# Antibody Fv design against a bacterial transcriptional regulator

Target, a bacterial transcriptional regulator (residues unprefixed): MGDFEVTRRTTIAADPARIHGFIDNFRQWRLWSPWEDADPQLARTYTGPESGLGARYTWRGNRKAGAGAMEIKADAEREIGIELVFEKPFKATNFVTFTLTPTAGGTEVTWRMTGTHSGLMGMLGKVFPIDNLIGKDFDKGLARLKTIAESA

Starting Fv (heavy chain H:, light chain L:, each numbered sequentially): VH: EVQLLESGPELVRLGASVKVSCKASGYTDDDYLMYWVKQSHGKSLEWIGYILPYNDKTSYNQKFKGKATLTVDKSSSTAFMHLNSLTSEDSAVYYCARIPPPTFFKELIIYWGQGTSVTVSS VL: DIVMTQAAPSVPVTPGESVSISCRSSKSVLNEQEINLLYWFLQRPGQSPQLLIYRADVRASGVPDRFSGSGSGTAFTLRISKVEAEDVGVYYCMQTLEKPWTFGGGTKLDVK

This is the structural model for those sequences.
Amino acid sequence: MGDFEVTRRTTIAADPARIHGFIDNFRQWRLWSPWEDADPQLARTYTGPESGLGARYTWRGNRKAGAGAMEIKADAEREIGIELVFEKPFKATNFVTFTLTPTAGGTEVTWRMTGTHSGLMGMLGKVFPIDNLIGKDFDKGLARLKTIAESA
Amino acid sequence: EVQLLESGPELVRLGASVKVSCKASGYTDDDYLMYWVKQSHGKSLEWIGYILPYNDKTSYNQKFKGKATLTVDKSSSTAFMHLNSLTSEDSAVYYCARIPPPTFFKELIIYWGQGTSVTVSS
Amino acid sequence: DIVMTQAAPSVPVTPGESVSISCRSSKSVLNEQEINLLYWFLQRPGQSPQLLIYRADVRASGVPDRFSGSGSGTAFTLRISKVEAEDVGVYYCMQTLEKPWTFGGGTKLDVK
């Protein structure tokens, strides 16, 4: 439990397994993640298994983009848990969960993140509604994920 | 590259009101913060307050509560500061500033208006 | 209110020299995540303030690397190596740990 929690949902007309494949492989995140354009010079490294438990993604950018890593810490048929760690410009740990719930029309995807404000509040204190700003990124990413998962 | 253009110099009478505008060019998003700063002649900068256009939430320096009112017209990308009951101590240059929200991968950037001179005379 | 003090109202400089400008806060500006909510601005003559440093030591975009910030808690320093003509102006520190956000009194970089 951290200082903030953000949750967003969408319904995708696709089976859970198809959606799961876009999330459990960090190389696939470039197709839908709202964070794709953070630094055009970003160095990306993928280690461990290609997908699923233990898959790891590290990034190193300029001083403003910083450096950090994501690792899949839990991988089940309908739930993917990811530890998100920033090392630069400041140290922070966040936990990300995707939950895939079957519905009559497809799958409800829930994107949840918890963490501390240190990684997001280090510039101006507690001024911005960071939970809502992260939520807008989540909505954008879920819309992109819906588009690609529903494509032939 | 947002540019902020403040309204022109104001010469106003003691006890009157003035409304300073701050128009953003290139503005396409309401996820920023606008704040205002007062600089009296020979003195430092004083923070007046901010407004979040996203939800119109304001926060004021207690010194300026009742003196200044901050608003935003999103359709024209223009922030306003209304000063009432003007005294000689309100004579100053007033700056607006715009800060886009920090995200995981973005630096802090502050855009400043050119300043609006307000002169209060009897 | 957190009082920000810049003890020197003016610092003389010869172009090409290095200079340091001090700022002290009446209370630590370190937040619960150990981030200093401390900023440095330059206001050149006739111009608006310009952000130089945030979080005490992070240089803003477009700011030359001759500017550097250091310090923590209640004591901070802005260092300018090899001062250039464009560096003339008034330097302000500011905190955003607590409202109201407060500025130091300013330090004028005075060419000798």

Nothing here was measured; all structures and outcomes are predictions.

## Step 1: H:F104Y and L:V58D

H:Phe104 in CDR-H3 and L:Val58 in CDR-L2 had no assignable contacts, because the starting Fv could not be placed reliably on the target. Computationally, the double mutant bound comparably to the start, which remained the current lead. The mutant's placement was also uncertain.

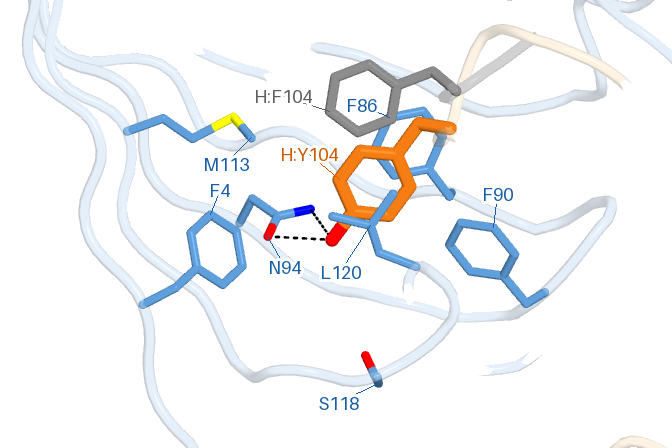
H:F104Y near target Phe4, Phe86 and Phe90, with the old side chain gray, the new one orange and target residues blue. The close-ups each come from a single predicted structure, whose polar contacts are dashed; only those that persist from model to model count as bonds in the text.

## Step 2: H:D31Y

H:Asp31 in CDR-H1, its partners unknown, became a neutral aromatic. The predicted verdict was an equivalent binder, and the mutation was not kept. No clear binding mode emerged.

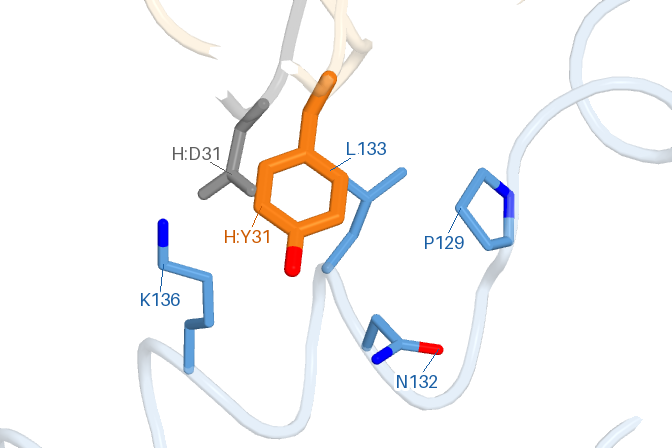
H:D31Y with target Pro129, Asn132, Leu133 and Lys136.

## Step 3: H:Y50K

H:Tyr50 in CDR-H2, also without known contacts, became a flexible, positively charged lysine. Predicted affinity sank below the current lead's, so tyrosine stayed. There was no dependable structure to explain the loss.

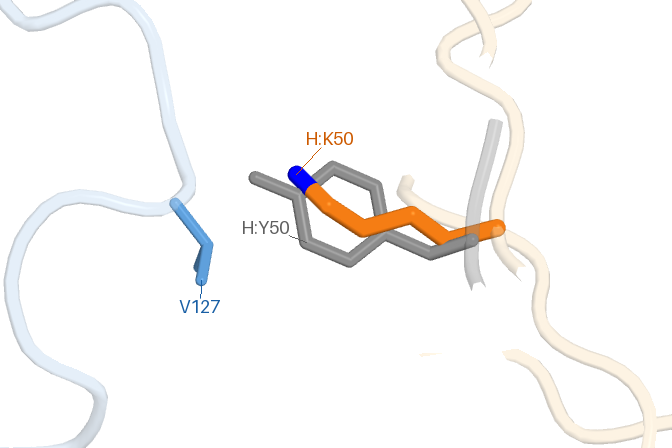
H:Y50K beside target Val127.

## Step 4: H:Y32L and L:Y39N

H:Tyr32 in CDR-H1 and L:Tyr39 in CDR-L1, neither with established partners, both gave up their rings. The variant lost predicted affinity and was dropped. Its placement was unresolved, leaving the cause unknown.

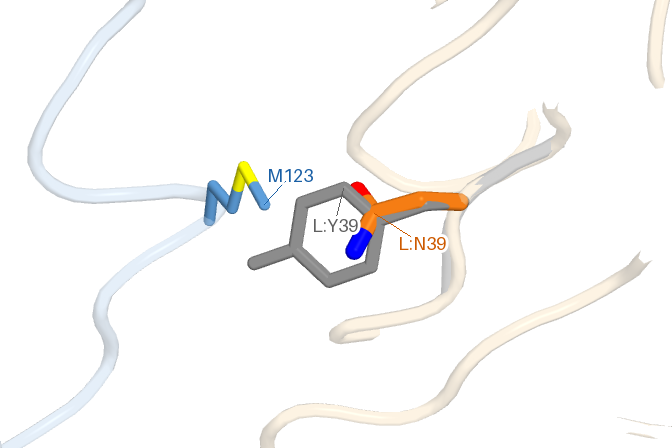
L:Y39N near target Met123, with the old binder overlaid on the new pose.

## Step 5: L:L37D

L:Leu37 in CDR-L1, its contacts undefined, became aspartate. There was reason to expect stronger binding, and the variant became the current lead.

A credible complex now appeared, with L:Asp37 against target Gly122 and Met123 and hydrogen-bonded to the Met123 backbone. That bond, impossible for a leucine side chain, may have anchored the loop.

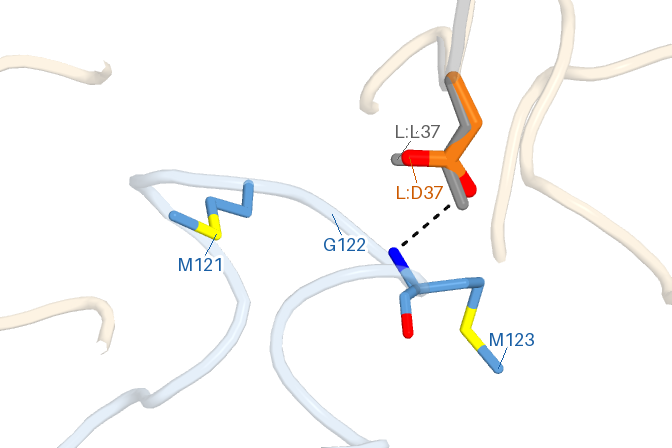
L:L37D with target Met121, Gly122 and Met123, with the old binder overlaid on the new pose.

## Step 6: H:I99L and L:N31M

H:Ile99 in CDR-H3 had rested against target Met121, Leu124 and Phe128, and L:Asn31 in CDR-L1 against Met123. Computationally, the double mutant bound less favorably than the current lead and was set aside.

H:Leu99 lacked the Met121 contact, and L:Met31 only grazed Gly122 and Met123. The Fv shifted, bringing H:Phe105 onto Trp35 but breaking the salt bridge between H:Glu107 and Arg63. This rearrangement may explain the loss, which could not be assigned to either mutation alone.

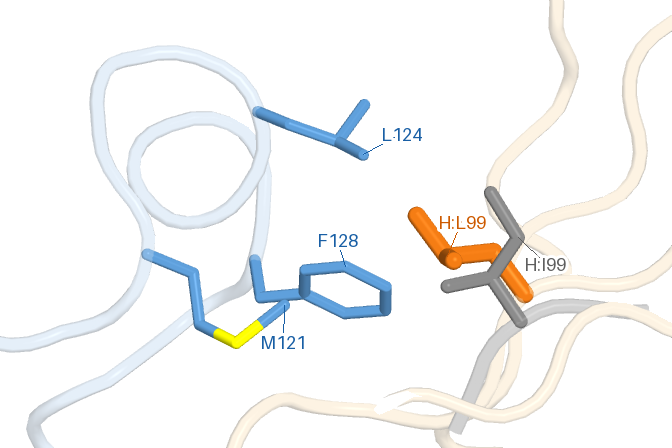
H:I99L with target Met121, Leu124 and Phe128.

## Step 7: H:P100W

H:Pro100 in CDR-H3 had only brushed target Met121 and Phe128. The predicted verdict on tryptophan was an improved binder, which became the current lead.

H:Trp100 made no lasting target contact, but the Fv moved. H:Phe104 met Leu120, H:Phe105 met Trp35 and H:Asp31 met Lys136, while some packing against Phe128 and Pro89 disappeared. The benefit was probably indirect, perhaps because removing a rigid proline let the loop settle differently.

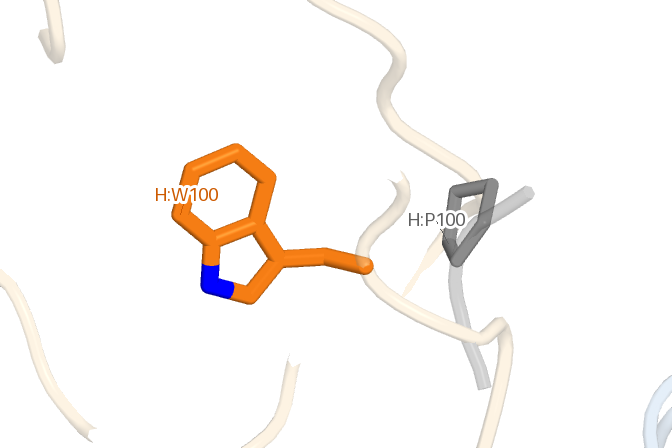
H:P100W, with no target residue near enough to draw.

## Step 8: L:N31M and L:R59Q

L:Asn31 had skimmed target Gly122 and Met123. L:Arg59 in CDR-L2 had made a backbone hydrogen bond to Arg63, with the two positive charges close together. Predicted affinity rose, and both mutations joined the current lead.

L:Met31 now packed against Gly122 and Met123, and neutral L:Gln59 hydrogen-bonded to Arg63. Closer packing and relieved repulsion plausibly outweighed the losses, which included a salt bridge between L:Glu32 and Lys126.

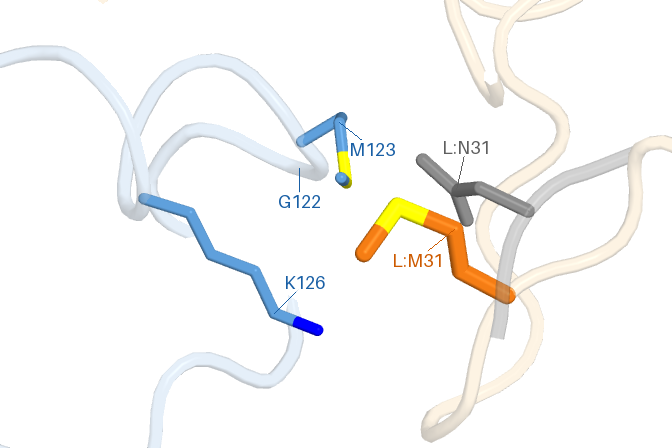
L:N31M with target Gly122, Met123 and Lys126.

## Step 9: H:Y54R and L:Y39F

H:Tyr54 in CDR-H2 had lain against target Pro129 and Asn132, hydrogen-bonding to the latter, while L:Tyr39 had grazed Leu124. The variant lost modelled affinity and was discarded.

H:Arg54 held Asn132 but not Pro129, and L:Phe39 reached Met123. Despite new packing elsewhere, the hydrogen bonds from L:Asp37 to Met123 and L:Gln59 to Arg63 vanished, which may have been the greater cost.

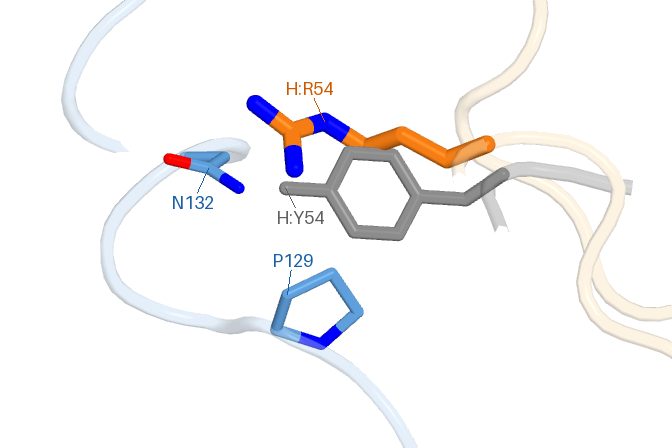
H:Y54R with target Pro129 and Asn132.

## Step 10: H:F105I

H:Phe105 in CDR-H3 had nestled among target Trp35, Ala38, Trp59, Ala65 and Phe86. There was reason to expect far weaker binding with isoleucine, so the current lead stood.

H:Ile105 contacted only Trp35 and Asp137, and H:Asp30 lost its salt bridge with Lys136. A smaller aliphatic side chain apparently could not fill this aromatic pocket.

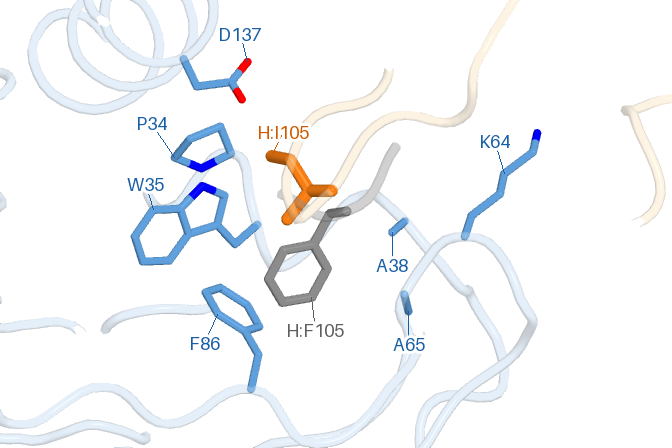
H:F105I with target residues including Trp35, Ala38, Phe86 and Asp137.

## Step 11: H:I99L and L:A60Q

H:Ile99 had by now retained only target Leu124, and L:Ala60 in CDR-L2 had scarcely reached Arg63. Computationally, the double mutant bound more favorably and became the current lead.

H:Leu99 added Phe128, L:Val58 met Pro89, and both L:Gln60 and framework L:Val63 made backbone hydrogen bonds to Arg63. Either site could have supplied the gain. H:I99L had fared differently in step 6, suggesting that background or the accompanying mutation mattered.

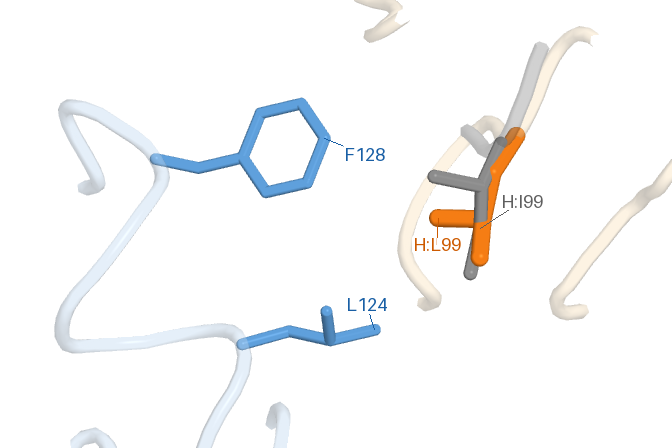
H:I99L with target Leu124 and Phe128.

## Step 12: H:D31Y, H:W100I and L:I35V

H:Asp31 had touched target Leu133 and formed a salt bridge with Lys136. H:Trp100 had no stable target partner, and L:Ile35 in CDR-L1 had rested on Gly119. The predicted verdict was an improved binder, and all three mutations were kept.

H:Tyr31 traded the salt bridge for packing across Pro129, Asn132, Leu133 and Lys136, plus a hydrogen bond to Asn132. Contacts at the other two sites were unchanged, although their contributions could not be separated. H:D31Y had made little difference in step 2, so any benefit from it may have required a settled interface.

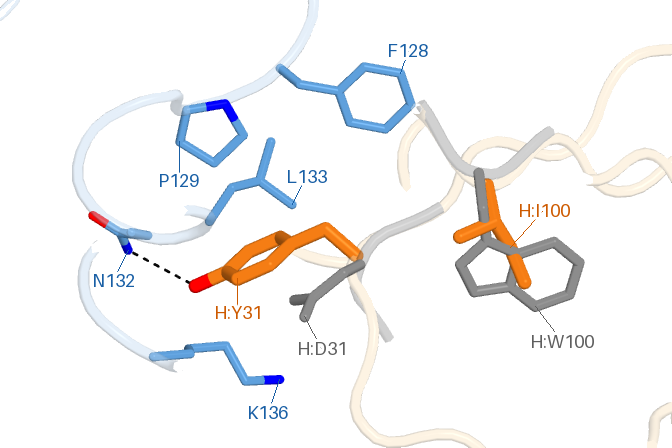
H:D31Y and H:W100I with target Phe128, Pro129, Asn132, Leu133 and Lys136.

## Step 13: H:F105L and L:W101F

H:Phe105 had still occupied the pocket around target Trp35, and L:Trp101 in CDR-L3 had brushed Leu124. Predicted affinity sank far below the current lead's, and neither mutation was kept.

H:Leu105 missed Trp59 and Phe86, while L:Phe101 gained packing against Met123 and L:Asp37 lost it. Isoleucine had missed the same two aromatics in step 10, making the absent ring the likelier cause.

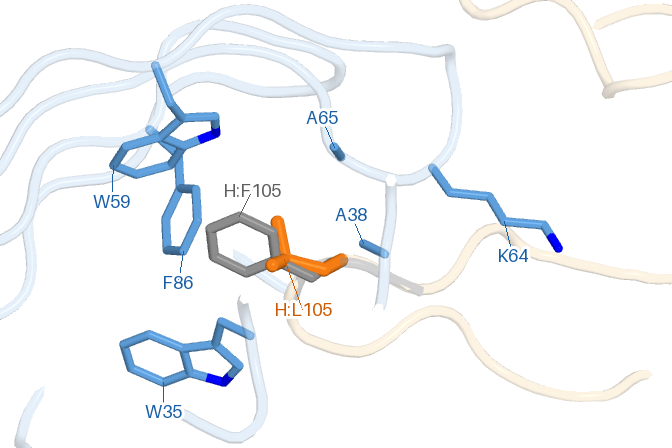
H:F105L with target residues including Trp35, Trp59 and Phe86.

## Step 14: H:L52W and L:V35H

H:Leu52 in CDR-H2 had sat against target Val127 and Phe128, and L:Val35 against Gly119. The variant lost a great deal of predicted affinity and was dropped.

H:Trp52 contacted Phe128 and Pro129, and L:His35 moved to Met121 and Gly122. H:Tyr54 lost Pro129, and H:Tyr31 lost its hydrogen bond to Asn132, suggesting that added bulk disturbed neighboring contacts.

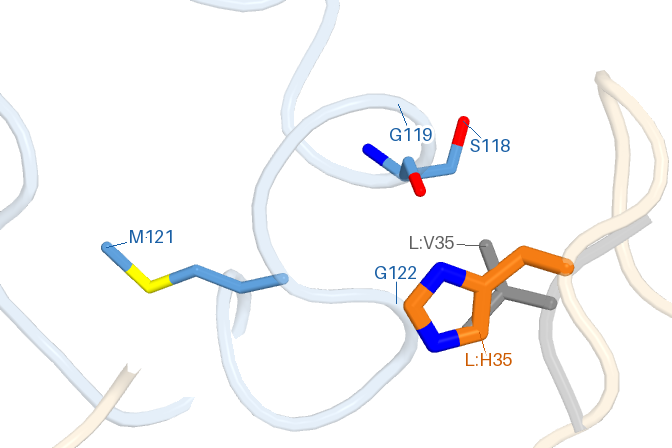
L:V35H with target Ser118, Gly119, Met121 and Gly122.

## Final design

The step 12 design was best overall, with a confidently modelled interface and far better predicted binding than the start. It carried H:D31Y, H:I99L, H:P100I, L:N31M, L:I35V, L:L37D, L:R59Q and L:A60Q.

Final Fv: VH: EVQLLESGPELVRLGASVKVSCKASGYTDDYYLMYWVKQSHGKSLEWIGYILPYNDKTSYNQKFKGKATLTVDKSSSTAFMHLNSLTSEDSAVYYCARLIPPTFFKELIIYWGQGTSVTVSS VL: DIVMTQAAPSVPVTPGESVSISCRSSKSVLMEQEVNDLYWFLQRPGQSPQLLIYRADVQQSGVPDRFSGSGSGTAFTLRISKVEAEDVGVYYCMQTLEKPWTFGGGTKLDVK

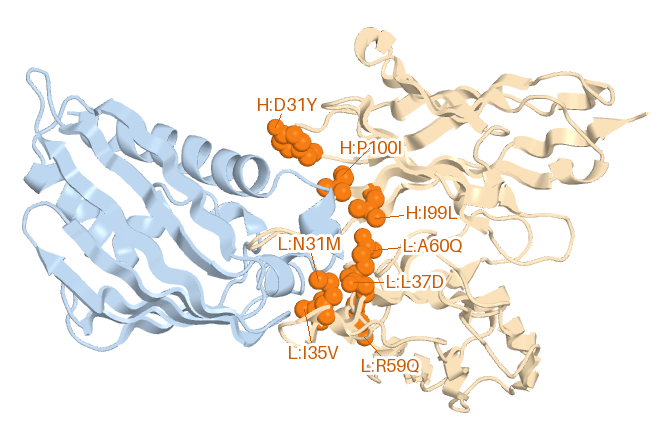
The final complex, with the target pale blue, the binder pale orange and side chains differing from the start as orange spheres.

## What the predictions favored

The predictions favored an aromatic CDR-H3 anchor, with H:Phe105 among target Trp35, Trp59 and Phe86, and H:Phe104 against Phe4, Phe90 and Leu120. Moderately sized hydrophobics, H:Leu52 and H:Leu99, suited Phe128, while H:Tyr31 and H:Tyr54 covered the surface around Pro129.

On the light chain, they favored a hydrogen-bond acceptor, L:Asp37, at the Met123 backbone. Combined mutations also supported flexible, nonpolar L:Met31 beside it and neutral, polar L:Gln59 and L:Gln60 at Arg63.

The clearest thing to avoid was an aliphatic replacement for H:Phe105. Paired mutations argued more tentatively against positive charge beside Arg63, arginine in place of H:Tyr54, and extra bulk at H:Leu52 and L:Val35.